# Fitting a minibinder to a SpoIIAA-like protein

A lone tyrosine sits among the many methionines of this binding site, offering a hydroxyl group in largely oily surroundings. It belongs to our target, a SpoIIAA-like protein from Rhodobacterales.

Target sequence: MLNTANITEFDAGLPATYAFRITGAVTRDDMAAMAERMLAVFDAHSKVDMLLVFETGTSSEPGASLSMDSMKAQVESLAKVRNYVVAQAPDRAGNMVETMGKLMPVEARAFDTEAEALDWLRAQPAPQG

The starting minibinder, 63 residues long: SNEEKKAILEYLSAIFAPPDPGIFNLPDEEAEEAYDEFIDLAIEYLGEDGAERVLRSLRRLRR

Backbone model:
Amino acid sequence: MLNTANITEFDAGLPATYAFRITGAVTRDDMAAMAERMLAVFDAHSKVDMLLVFETGTSSEPGASLSMDSMKAQVESLAKVRNYVVAQAPDRAGNMVETMGKLMPVEARAFDTEAEALDWLRAQPAPQG
Amino acid sequence: SNEEKKAILEYLSAIFAPPDPGIFNLPDEEAEEAYDEFIDLAIEYLGEDGAERVLRSLRRLRR
């Protein structure tokens, strides 16, 4: 499981579901490690669900997403992620996620709490693998 | 336009993390290079048709 300075993976208890806590100001190194983890996950699955839980005070450092591996994983997620779910996200991040869900091939949703996000994911059929 | 390219890159940056605040401060040349890389990756992972659909959707999302 991934464990970086500002990103910690945890077991959601659901099939083909990969869950992470964002615990601080996400750096380029955090994103590169996340990208490496998710690229390996995508090699093992045809579709996955993802959950990101944002702790209070989280942000991204300028340029955090601009590495090759980060862009690669972000683009591949558009093909491999079925449900992209965020919980407790800052308002701007949550709004962008829900806006993406209206027009993108990925089902993207934002919830106020981790418990609501997990309840929603439990109600979904397992990702087709 | 370079503003459109930066808006698309900002939406991409919101995957896996809070949106990257530095995207709109990139020099135009760097933003264009990052955008071109995104296009190449999108074609690689989604195919030309998939990349076109994603780009069309992202263009509709900009403010």

All structures and outcomes here are computed predictions about the interface, not measurements. Each mutant is made from the best design so far and compared with it, and mutations always refer to the binder.

## The binder's loop and its flanking helices

Problem: Binder Asp20 hydrogen-bonds to the target loop at Gly63, Ala64 and Ser65, while Leu58 in binder helix 4 rests on target Met104. What would you expect from D20H/L58Y?

Solution: Expect weaker binding, likely. The mutant cannot be placed reliably on the target. Histidine may be a poor substitute for a small carboxylate, though the tyrosine could also be responsible.

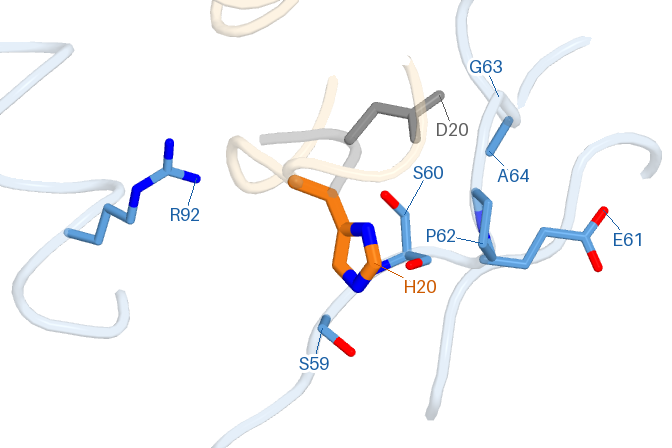
D20H beside target Pro62, Gly63 and Ala64, with the old side chain in grey, the new one in orange and target residues in blue. Throughout, dashed lines are the polar contacts of just the one model drawn; only those that persist from model to model count as bonds in the text.

Problem: In binder helix 3, Ala34 grazes target Met71, and Leu41 lies against target Met71, Lys72 and Val75. How would you summarise D20Y/A34I/L41I, which also replaces the loop-binding aspartate?

Solution: Reduced binding is predicted. With no dependable model of the complex, lost hydrogen bonds cannot be told apart from a poor fit of the isoleucines.

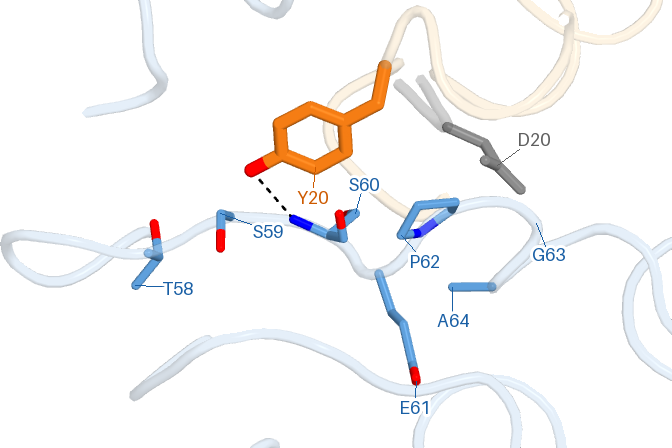
D20Y alongside the target loop from Thr58 to Ala64.

Problem: Binder Pro18 touches target Phe54, Thr58 and Ser59, Asp20 holds the adjoining target loop, and Arg60 skims target Leu103. Is complex formation favoured or disfavoured by P18L/D20V/R60Y?

Solution: Disfavoured, in the prediction. The binder's placement is uncertain, but valine's inability to form side-chain hydrogen bonds is one plausible cause.

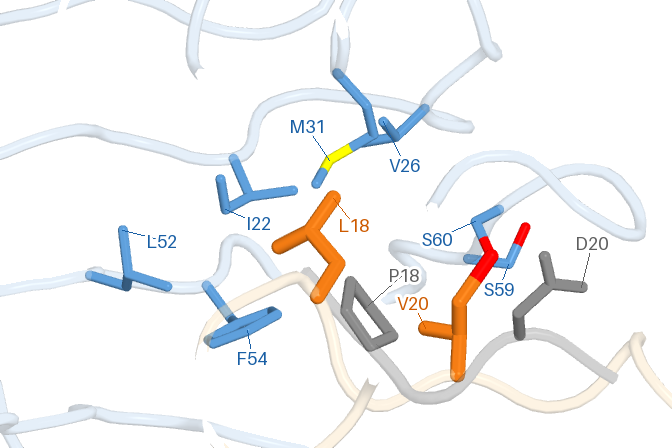
P18L/D20V with target Ile22, Met31, Phe54 and Ser60.

Problem: Binder Ile15 contacts target Gln74, Leu26 leans on target Leu66, and Ala42 just reaches target Val75. What is the effect of I15E/L26K/A42K?

Solution: Negative, as modelled. No trustworthy arrangement emerges. All three mutations add charge near a largely hydrophobic surface, where shedding water is probably costly.

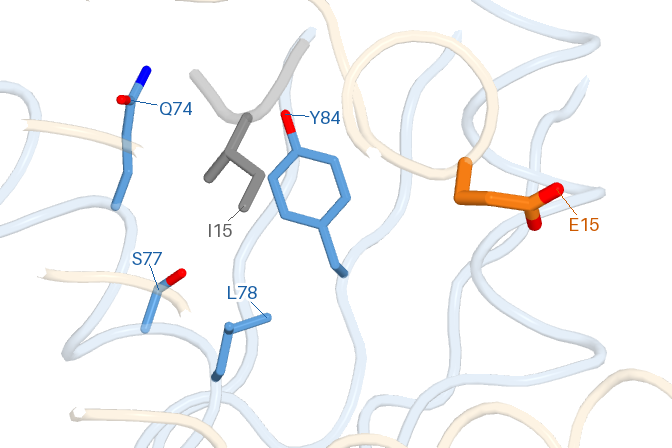
I15E, laid onto the earlier design's pose, near target Gln74, Ser77, Leu78 and Tyr84.

Problem: Binder Asp20 and Pro21 both touch target Pro62, and Tyr45 covers target Lys72, Val75 and Glu76. What would you expect from D20I/P21L/Y45R?

Solution: Expect weaker binding, probably, so the starting design stays. The new contacts are unclear. Losing the aspartate's hydrogen bonds, the proline's rigidity or the tyrosine's ring could each matter.

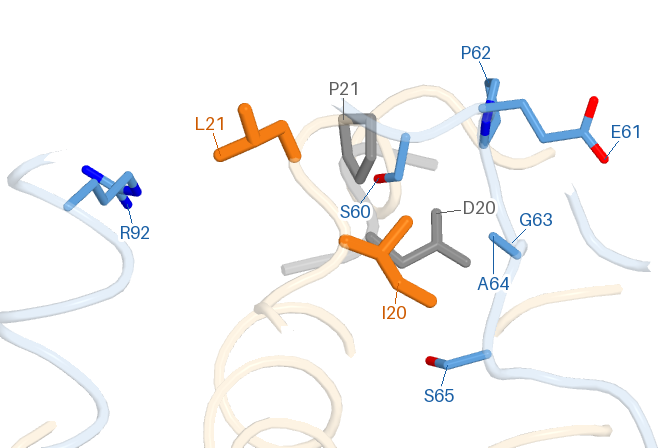
D20I/P21L near target Ser60 to Ser65 and Arg92.

## The pocket by target Phe54 and the surface around Tyr84

Problem: Binder Pro18 sits against target Phe54, Thr58 and Ser59, and Glu37 against target Met68 and Met71. How would you summarise P18Y/E37T?

Solution: Enhanced binding is predicted, and both mutations are carried forward. Binder Tyr18 keeps the proline's packing partners, reaches target Ile22, and hydrogen-bonds to the target's Thr58 side chain and the backbone of Thr58 and Ser59. Binder Thr37 touches the same methionines as before. The contacts suggest that tyrosine fills a pocket and satisfies its polar edge, although removing the glutamate's charge may help too.

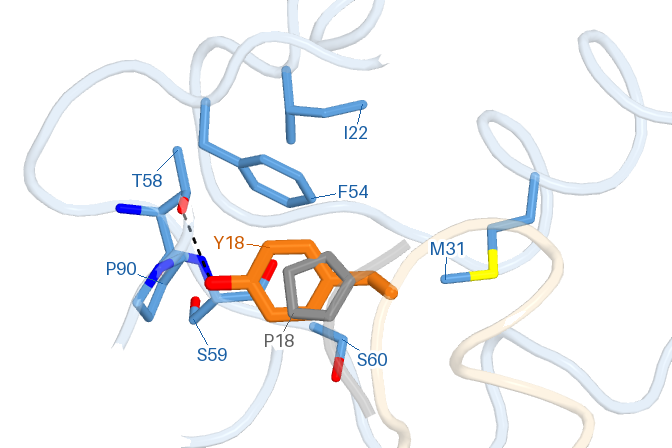
P18Y among target Ile22, Phe54, Thr58 and Ser59.

Problem: Binder Ile15 now touches target Met100 and bonds through its backbone to target Tyr84, while Leu46 meets target Val75. Is complex formation favoured or disfavoured by I15L/L46F?

Solution: Favoured, by prediction, making this the best design so far. Binder Leu15 adds packing against target Leu78 and Tyr84, and Phe46 extends to target Ala79. Both positions stay hydrophobic, so a better match in shape is the likely explanation.

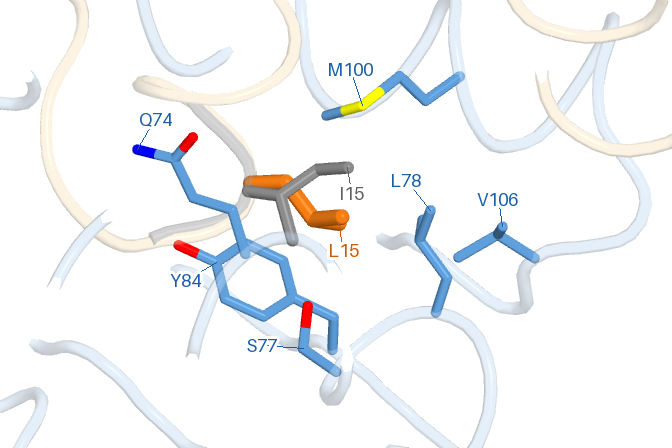
I15L with target Leu78, Tyr84, Met100 and Val106.

Problem: Binder Leu12 rests on target Gln74, Leu15 nestles among target Leu78, Tyr84 and Met100, and Asp20 bonds to the target backbone from Gly63 to Ser65. What is the effect of L12F/L15N/D20N?

Solution: Negative, with a large predicted loss. The complex is too uncertain to read. Asparagine probably suits the oily surroundings of position 15 poorly, and at position 20 it lacks the charge that attracts backbone NH groups.

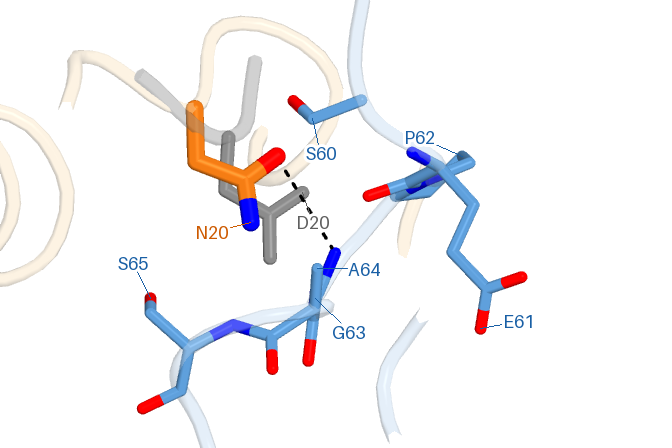
D20N beside the target loop from Ser60 to Ser65.

Problem: The binder's Leu15 lies by target Tyr84, its Tyr18 fills the pocket by target Phe54, and its Asp20 grips the target loop. What would you expect from L15H/Y18H/D20H?

Solution: Expect much weaker binding. Binder His15 finds a hydrogen bond to target Ser77, but His18 retains only target Phe54, and His20 merely brushes target Ser60. The loss probably reflects the vanished hydrogen bonds along the target loop.

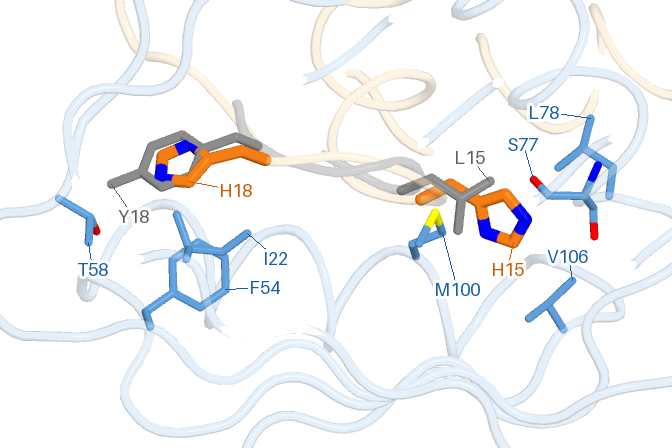
Y18H/L15H with target Phe54, Thr58, Ser77, Leu78 and Met100.

## The target's hydrophobic helices

Problem: Binder Leu12 touches target Gln74, Leu58 touches target Met104, and Arg62 has no lasting partner on the target. How would you summarise L12A/L58F/R62A?

Solution: Enhanced binding is predicted, and all three mutations join the best design so far. Binder Phe58 bridges target Leu78 and Met104, Ala12 still reaches target Gln74, and Ala62 remains unengaged. The ring's wider coverage is a plausible reason, but its effect is not separated from that of the alanines.

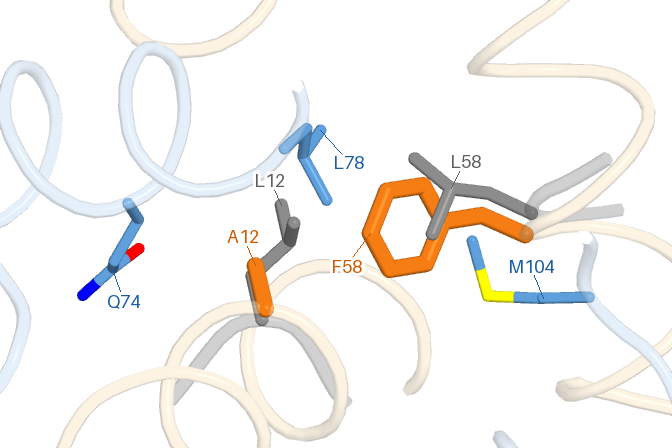
L58F/L12A with target Gln74, Leu78 and Met104.

Problem: Binder Phe16 is surrounded by target Met34, Ala35, Met38, Met50, Ala73 and Gln74, while Phe46 covers target Val75, Leu78 and Ala79. Is complex formation favoured or disfavoured by F16L/F46Y?

Solution: Disfavoured, as computed. Binder Leu16 no longer reaches target Met50 or Gln74. Binder Tyr46 gains hydrogen bonds to the target backbone at Val75 and Ala79 but gives up Leu78. The new bonds apparently do not repay the lost packing.

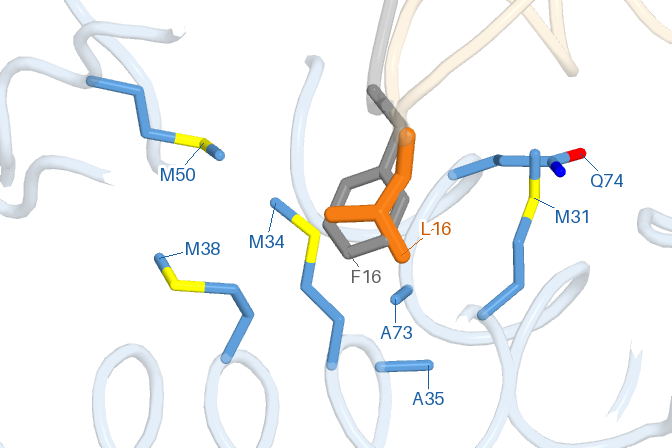
F16L among target Met34, Met38, Met50 and Gln74.

## Where binder helix 1 meets the loop

Problem: Binder Leu9 hardly contacts target Leu66, whereas Tyr18 reaches target Ile22 and hydrogen-bonds to target Thr58 and Ser59. What is the effect of L9M/Y18F?

Solution: Negative, by a wide predicted margin. Binder Phe18 keeps most of the ring's packing but loses the hydrogen bonds and the contact with target Ile22. Binder Met9 picks up target Met71. The missing hydroxyl is the likelier cause, though it is not tested alone.

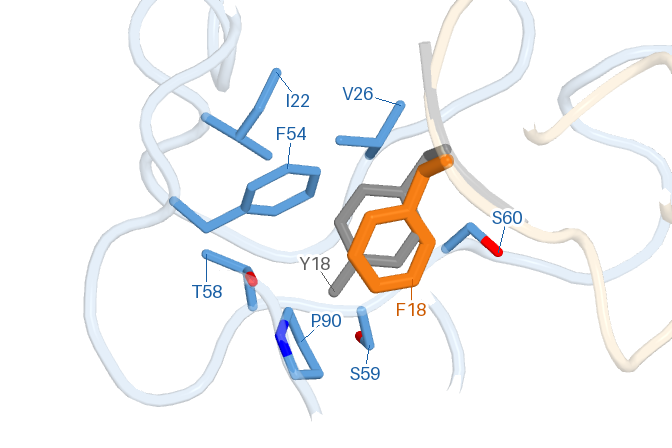
Y18F with target Ile22, Phe54, Thr58 and Ser59.

Problem: Binder Ala14 sits on target Met96 and bonds through its backbone to target Tyr84, while Arg60 now bonds to the backbone of target Leu103. What would you expect from A14T/R60H?

Solution: Expect weaker binding, likely. Binder Thr14 keeps the backbone bond but shifts to target Met100, and His60 loses the bond to target Leu103. Histidine may be too short, and the branched threonine may sit less comfortably in a helix.

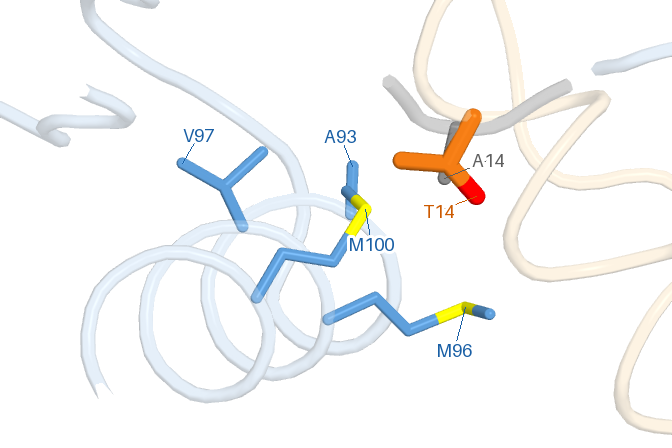
A14T near target Ala93, Met96, Val97 and Met100.

Problem: Binder Ala17 tucks against target Met31 and Met34, its backbone bonded to target Tyr84. Binder Pro19 lies on target Arg92, Ala93 and Met96. How would you summarise A17R/P19L?

Solution: Greatly reduced binding is predicted. Of those partners, Arg17 keeps only target Met31, and Leu19 only target Ala93. A long, charged side chain probably fits badly here, and losing proline may loosen the binder's loop.

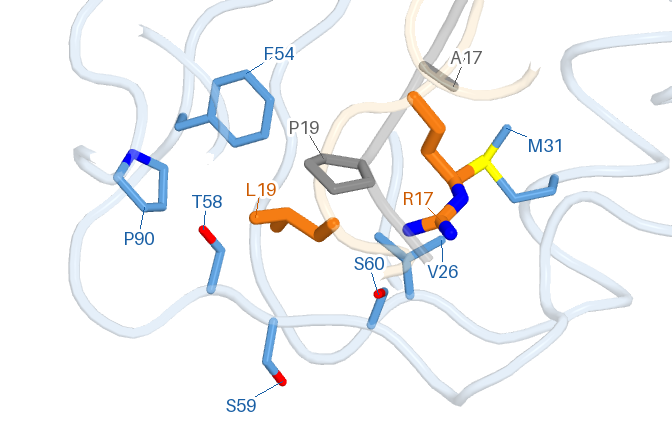
A17R/P19L with target Val26, Met31, Phe54 and Ser60.

## Target Leu78 and the neighbouring pockets

Problem: Binder Leu15 contacts target Tyr84, Met100 and Val106. Binder Phe46 and Phe58 share target Leu78, the former also covering target Val75 and Ala79, the latter target Met104. Is complex formation favoured or disfavoured by L15I/F46L/F58L?

Solution: Strongly disfavoured, in the prediction. With these starting residues restored, Leu46 keeps only target Val75 and Leu58 only target Met104. Binder Ile15 touches target Leu78 and Met100, and trades packing on target Tyr84 for a backbone hydrogen bond. Together, they seem to cover the hydrophobic surface less fully.

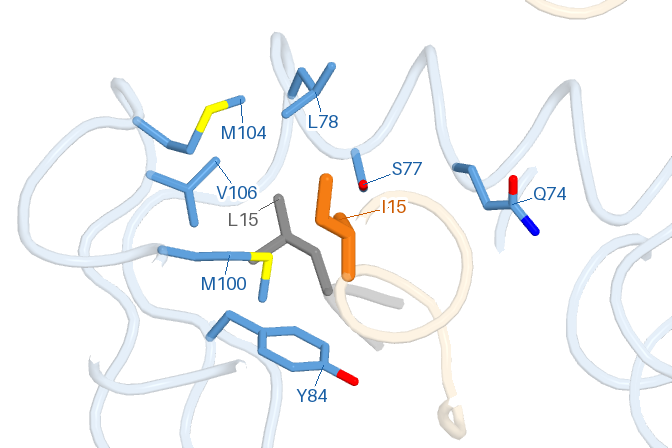
L15I among target Leu78, Tyr84, Met100 and Val106.

Problem: Binder Ala17 meets target Met31 and Met34, Tyr18 bonds to target Thr58 and Ser59, and Phe58 spans target Leu78 and Met104. What is the effect of A17P/Y18L/F58L?

Solution: Negative, and the computed drop is large. Binder Pro17 preserves the alanine's contacts. Binder Leu18 touches target Val26, Met31, Phe54 and Ser60 without hydrogen-bonding, and Leu58 lets go of target Leu78. This fits the idea that position 18 needs more than hydrophobic bulk, though the other mutations may contribute.

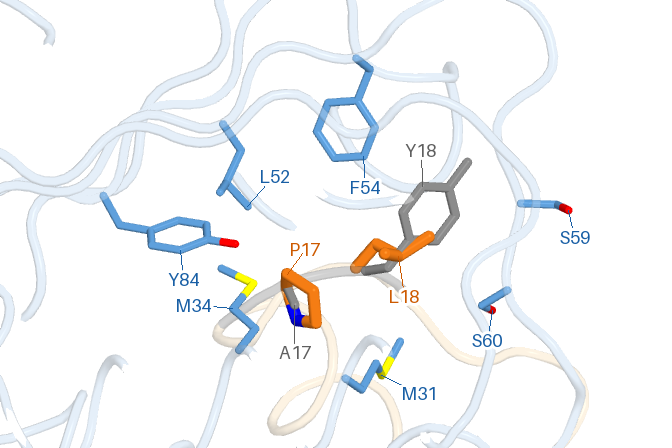
Y18L/A17P with target Met31, Met34, Phe54, Ser60 and Tyr84.

## The whole interface

The best design overall carries L12A/I15L/P18Y/E37T/L46F/L58F/R62A. It is predicted to bind far better than the starting design, and its interface is modelled with confidence.

Its sequence: SNEEKKAILEYASALFAYPDPGIFNLPDEEAEEAYDTFIDLAIEYFGEDGAERVLRSFRRLAR

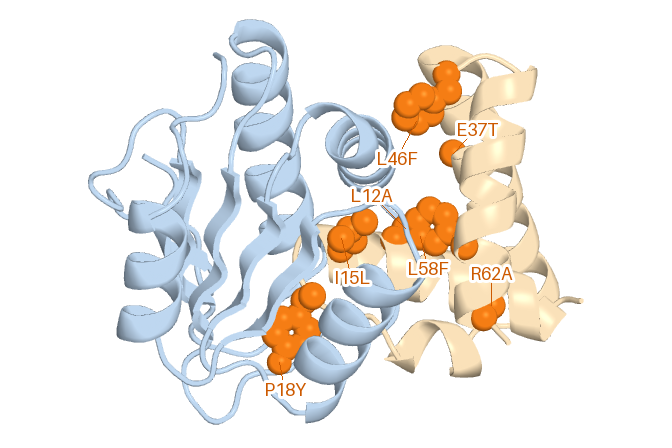
The whole complex, with the target in pale blue, the binder in pale orange and side chains that differ from the start as orange spheres.

What does this target want? Every mutant combines mutations, so preferences at single positions are inferences. In the binder's loop, the predictions favour tyrosine at 18, with its ring against target Phe54 and its hydroxyl available to target Thr58 and Ser59. They also favour aspartate at 20, facing the target backbone from Gly63 to Ser65, with compact Ala17 and Pro19 alongside.

On the binder's helices, the predictions favour hydrophobic side chains of matching shape: a small Ala14, Leu15 beside target Tyr84, Phe16 among the target's methionines, and Phe46 and Phe58 around target Leu78. The binder's backbone engages the hydroxyl of target Tyr84, and its Arg60 reaches the backbone of target Leu103.

The predictions argue against replacing binder Asp20, removing the hydroxyl at 18, putting polar or charged residues at 15 or 17, and shrinking the phenylalanines to leucine.